The target is an RNA polymerase alpha subunit C-terminal domain-containing protein from Bacteroidota.

Target sequence: MQDPEYILQLGLAELTASDLFKNTALAMGFENLGEMLQVKIIEMQNLEGFTFRWLEDYMQVLERYGLLDRV

Starting nanobody, numbered sequentially along the chain: QVQLVESGGGLVQTGDSLRLSCAASGRTSSLEAMGWFRQAPGKERELVAAIIFGFPGNYYADFAKGRFTISRDNAKNMLYLRMSSLKPEDTAVYYCAAVKNVLGVFFPRYYDYWGQGTQVTVSS

Structure prediction before any mutation:
């Protein structure tokens, strides 16, 4: 199991995730998961490119890296 | 701490409409989302629709878009699922569910509270 702090600072392009997730999150201006976790989900709906499909992909990434249980 | 009770299931014909209701009671202020799941025989439980509290829009699975409407009455602590243009493949037990952490909204294992389920059977 990788250190959660390492994963949170890993560049989004380096994650095992869909291209939709990575490309959209980068276009929104995020560099890593740590930055994304600081934004409330309600506030993400206002970002360009937000869809429920993208949100589902984001939460699948959090589950993949074991970050859903930390919140 | 939170109790969920579904009602409104039954036997209907292809093309019919049906409204499911879910009464929530207890410490509902801790909830961040509620949803409807369904489970057909031999299949895994799947998300049908969800309300994330504070969001202006609602989530719908692809099979539900255009046919099902999720809604909430906050004053009565009720969650509804209006189903129209029902098909035999919609036959399932439908569950009301609620979650404290919105990050788990798409995953059944993260839901904290579940109702008993209500059977919907759609005949051809």
């Amino acid at each position: 199991m990788q250190d959660p702090e390492y994963i949170l600072q890993l560049g989004l392009a380096e994650l095992t995730a869909s291209d939709l997730f990575k490309n959209t999150a980068l276009a929104m201006g995020f560099e890593n998961l740590g930055e994304m976790l600081q934004v409330k989900i309600i506030e993400m709906q206002n970002l360009e490119g937000f869809t429920f499909r993208w949100l589902e992909d984001y939460m699948q990434v959090l589950e993949r890296y074991g970050l859903l249980d930390r919140v | 701490q939170v109790q969920l009770v579904e009602s409104g299931g039954g036997l209907v014909q292809t093309g019919d409409s049906l409204r499911l209701s879910c009464a929530a009671s207890g410490r509902t202020s801790s909830l961040e989302a509620m949803g409807w799941f369904r489970q057909a025989p031999g299949k895994e439980r799947e998300l049908v629709a969800a309300i994330i509290f504070g969001f202006p829009g609602n989530y719908y699975a692809d099979f539900a878009k255009g046919r099902f409407t999720i809604s909430r009455d906050n004053a009565k602590n009720m969650l509804y699922l209006r189903m129209s243009s029902l098909k035999p493949e919609d036959t399932a037990v439908y569950y009301c569910a609620a979650v404290k952490n919105v990050l788990g909204v798409f995953f059944p294992r993260y839901y904290d509270y579940w109702g008993q389920g209500t059977q919907v059977t759609v005949s051809s």

Every structure and binding effect described here is a computational prediction, not a measurement.

The first mutant carries F55I in CDR2, where the phenylalanine rests against target I41, I42, Q45, F50 and F52. The swap is predicted to strengthen binding and becomes the working design. Isoleucine keeps these contacts except for target F52, which binder I52 picks up. A smaller hydrophobic side chain may let the loop settle better on this largely nonpolar patch.

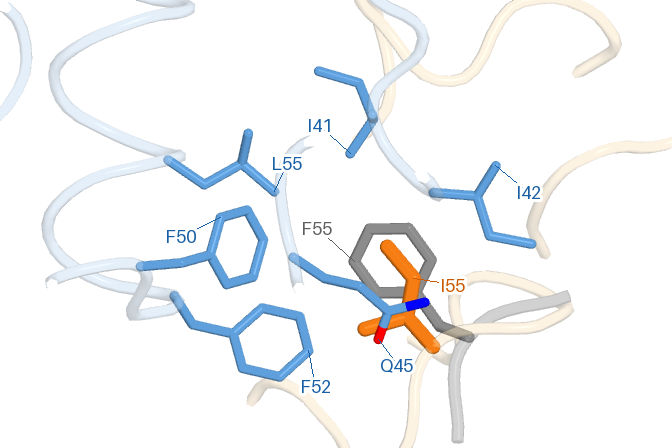
F55I beside target I41, I42, Q45, F50, F52 and L55, with the old side chain gray, the new one orange and target residues blue. In every panel, a dashed line is a polar contact in that particular model; some don't hold up in repeat predictions, and the text doesn't count them.

P56R replaces the adjacent proline, which only grazes target Q45 and F52. Its computed effect on binding is strongly favorable, and the swap is kept. Arginine lies against target Q45, forms backbone hydrogen bonds with it and also bonds to target N46, while the contact with target F52 passes from binder I52 back to I55. The gain probably comes from engaging polar groups that proline, with no hydrogen-bond donor, leaves unused.

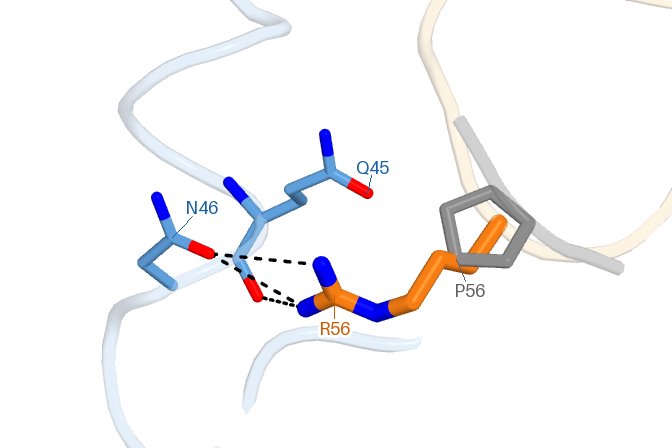
P56R with target Q45 and N46.

G57K puts lysine in place of a CDR2 glycine that makes marginal contact with target F52. Predicted binding is impaired, so glycine stays. Lysine engages F52 no better, and binder R56 loses a hydrogen bond to the backbone of target Q45, suggesting that the added side chain disturbs its neighbor.

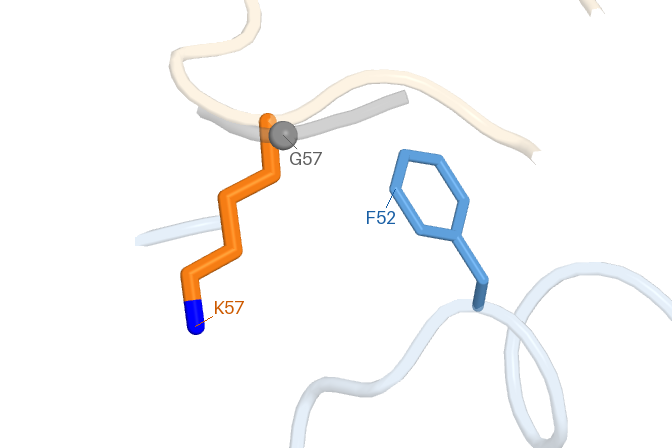
G57K with target F52.

In CDR3, F106N replaces a ring that sits against target L55, E56 and M59. With this swap, the binder is expected to grip the target far more loosely than the working design does, and F106 is retained. The mutant cannot be placed reliably on the target, so its contacts are unknown. A small, polar asparagine is probably a poor cover for this stretch of helix.

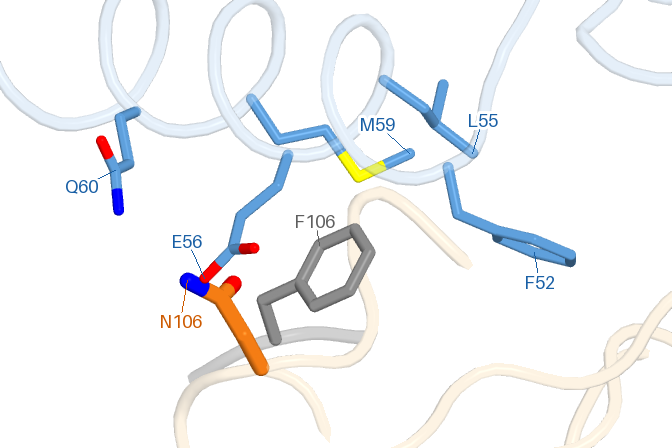
F106N laid onto the working design's pose, with target F52, L55, E56, M59 and Q60.

Y59V changes a CDR2 tyrosine that leans on target F52. The mutant's predicted affinity comes out far behind, and it is dropped. Valine still touches F52, and binder L103 gains target M59 and V71, but binder R56 loses its bond to target N46 and much of its hold on Q45. The tyrosine may therefore help position CDR2 for those polar contacts.

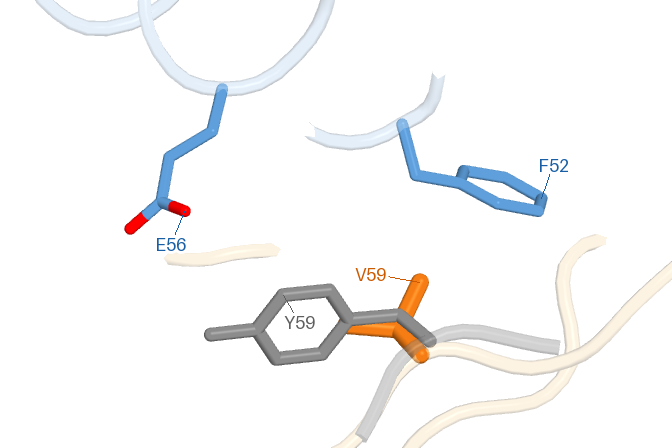
Y59V with target F52 and E56.

N101G removes a CDR3 side chain that touches target V71. The swap weakens modelled binding and is not kept. Glycine makes no lasting contact with the target, so the likely costs are the lost packing and a more flexible loop.

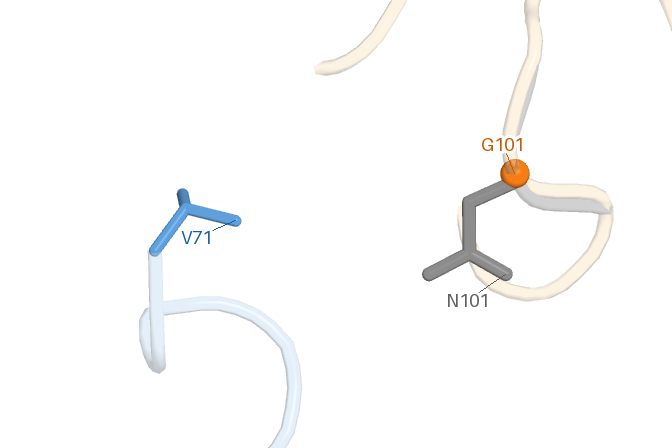
N101G with target V71.

G54S alters a CDR2 glycine whose backbone hydrogen-bonds to target Q45. The predicted effect is detrimental, and glycine remains. Serine preserves that bond and reaches target I42, but binder I55 trades I42 for target F50, and binder R56 loses a bond to the Q45 backbone. Although binder Y59 gains target E56, the serine seems to crowd its neighbors out of better positions.

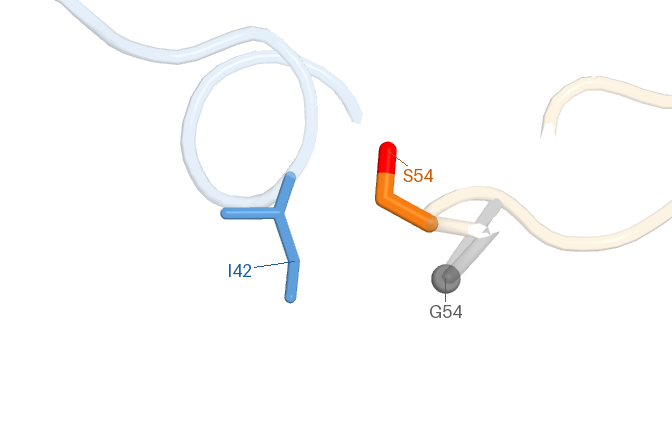
G54S with target I42.

Y110F takes the hydroxyl from a CDR3 tyrosine that rests on target L68 and hydrogen-bonds to D69. The computed effect is about neutral, and the working design keeps tyrosine. Phenylalanine still covers L68 and now lies against D69, which suggests that the ring matters more than the hydrogen bond.

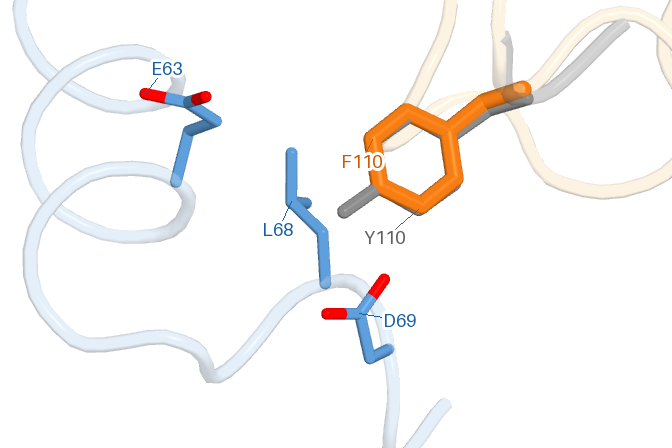
Y110F with target E63, L68 and D69.

G57Y returns to the binder glycine at the edge of target F52, this time with an aromatic ring. Predicted binding is severely impaired, and the swap is discarded. Tyrosine, too, only brushes F52. The contacts do not explain the loss, though a bulky residue may strain a loop shape that glycine adopts easily.

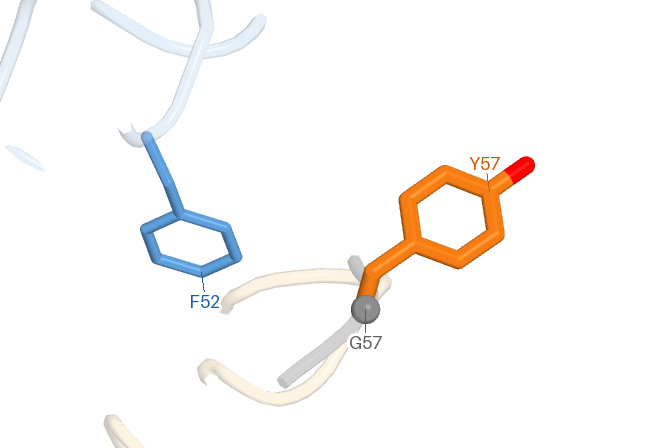
G57Y with target F52.

I52V shortens a CDR2 isoleucine that lightly touches target F52 and L55. The resulting binder is expected to hold the target more loosely than the working design, so isoleucine stays. Valine skims only F52, while binder I55 gains target F50 and binder L103 gains target M59 and V71. These changes give no clear cause, but the longer side chain may support the loop from within.

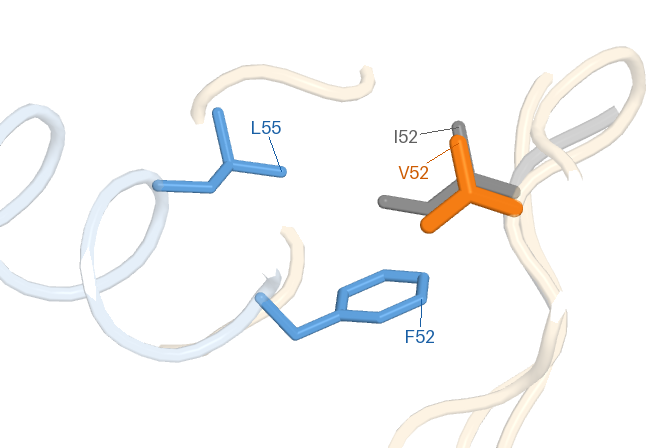
I52V with target F52 and L55.

F107L replaces a CDR3 ring that spans target M59, Q60, E63 and L68. In computed affinity the mutant falls behind the working design, and it is set aside. Leucine retains only E63, and binder Y110 loses its hydrogen bond to target D69. The breadth of the ring appears necessary to reach both of the nonpolar side chains, M59 and L68.

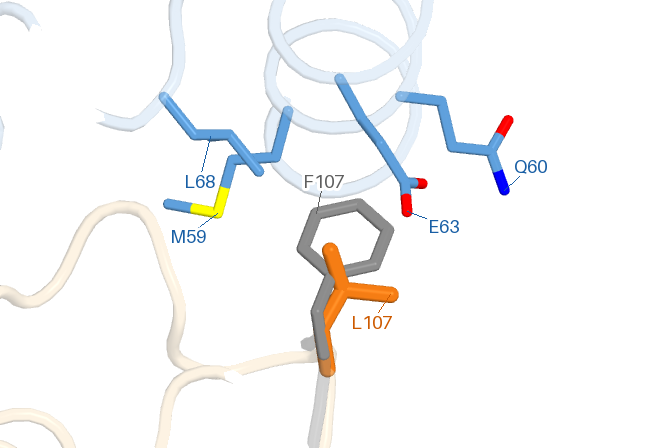
F107L with target M59, Q60, E63 and L68.

G57S adds a small polar side chain to the binder glycine that grazes target F52. Interaction with the target is predicted to be disfavored, and glycine again stays. Serine's contact with F52 is just as faint. Since lysine, tyrosine and serine all cost predicted binding, the position probably depends on glycine's backbone freedom or its lack of a side chain.

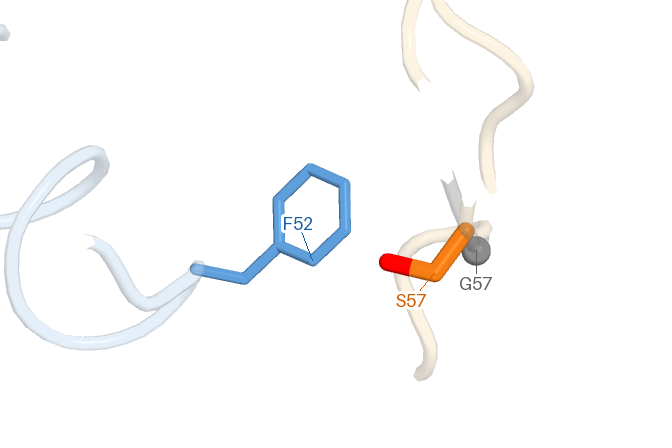
G57S with target F52.

R109Y exchanges a CDR3 arginine that forms salt bridges with target E63 and D69. The swap leaves predicted binding essentially unchanged and is not adopted. Tyrosine hydrogen-bonds to E63, binder N101 gains a bond to the backbone of target L68, and binder Y110 settles against D69. These contacts may compensate for the lost charge pairing.

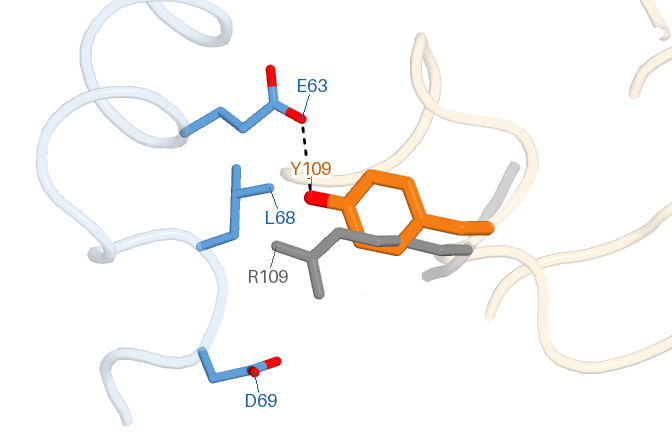
R109Y with target E63, L68 and D69.

F106Y adds a hydroxyl to the binder ring lying on target L55, E56 and M59. The modelled effect on binding is strongly detrimental, so phenylalanine is kept. Tyrosine holds the same contacts and bonds to the backbone of target F52. However, binder R56 loses a bond to the target Q45 backbone, binder L103 leaves target L62, and binder Y110 loses its bond to target D69. Accommodating the hydroxyl may shift the whole interface, and together with F106N this points to a snug site that prefers a nonpolar ring.

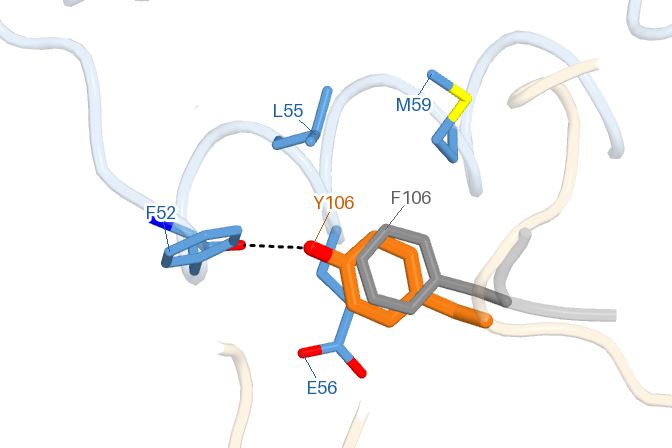
F106Y with target F52, L55, E56 and M59.

I55W enlarges the CDR2 residue that sits among target I41, I42, Q45 and F52. Binding is predicted to be greatly impaired, and isoleucine remains. Tryptophan additionally reaches target F50 and L55, binder Y59 gains target E56, and binder L103 trades target L62 for V71. At target Q45, though, binder G54 loses its backbone bond and binder R56 its packing. As isoleucine also outperforms phenylalanine here, bulk probably keeps CDR2 from seating well.

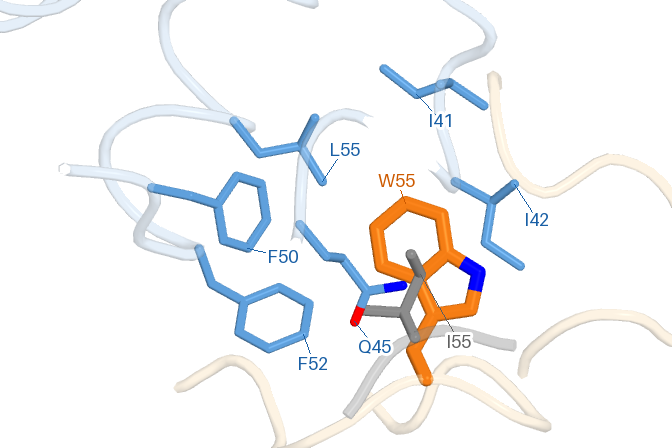
I55W with target I41, I42, Q45, F50, F52 and L55.

L103R introduces a charge in CDR3, where leucine contacts target I41 and L62. Once it is made, the binder is expected to grip the target more tightly, and this mutant becomes the working design. Arginine lies along target M59 and L68 and hydrogen-bonds to the backbone of target R70, while binder N101 bonds to the L68 backbone. Binder V105 loses target M59, and binder Y110 its bond to target D69. Arginine's long stem and polar tip likely outweigh those losses by combining packing with a hold on the target loop's backbone.

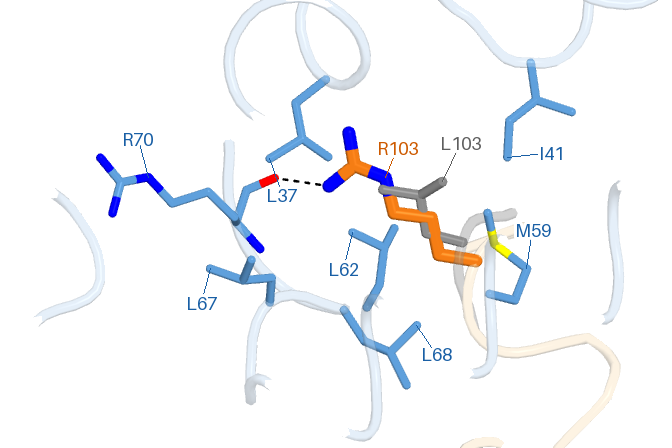
L103R with target L37, I41, M59, L62, L67, L68 and R70.

The best design overall carries F55I, P56R and L103R. Its interface is modelled with confidence, and its predicted binding is far better than that of the starting nanobody.

Final sequence: QVQLVESGGGLVQTGDSLRLSCAASGRTSSLEAMGWFRQAPGKERELVAAIIFGIRGNYYADFAKGRFTISRDNAKNMLYLRMSSLKPEDTAVYYCAAVKNVRGVFFPRYYDYWGQGTQVTVSS

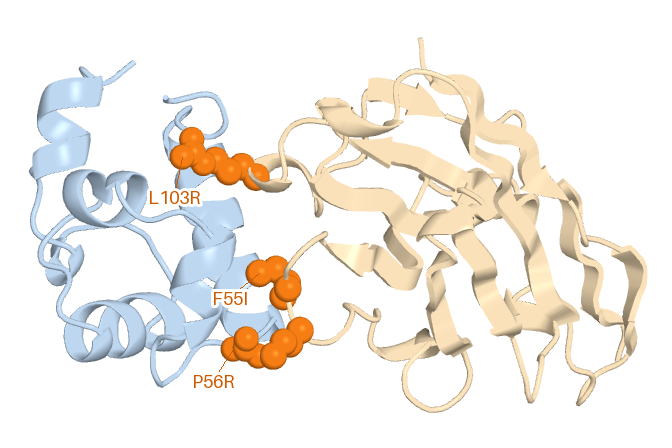
The final complex, with the target pale blue, the binder pale orange and the side chains from F55I, P56R and L103R as orange spheres.

Against this target, the predictions favor a CDR2 with a medium-sized aliphatic residue at 55 for the patch around target I41 and I42, and arginine at 56 to hydrogen-bond with target Q45 and N46. That loop does best with its own I52 and Y59 intact and glycine at 54 and 57. In CDR3 they favor phenylalanine at 106 and 107 along the target helix from L55 to E63, with binder N101 and R103 bonding to the backbone of the target loop beyond it. Binder positions 109 and 110 are more tolerant, accepting tyrosine and phenylalanine respectively. The changes to avoid are side chains at binder 54 or 57, aromatic bulk at 55, polar groups at 106, and smaller residues at 52, 59, 101 or 107.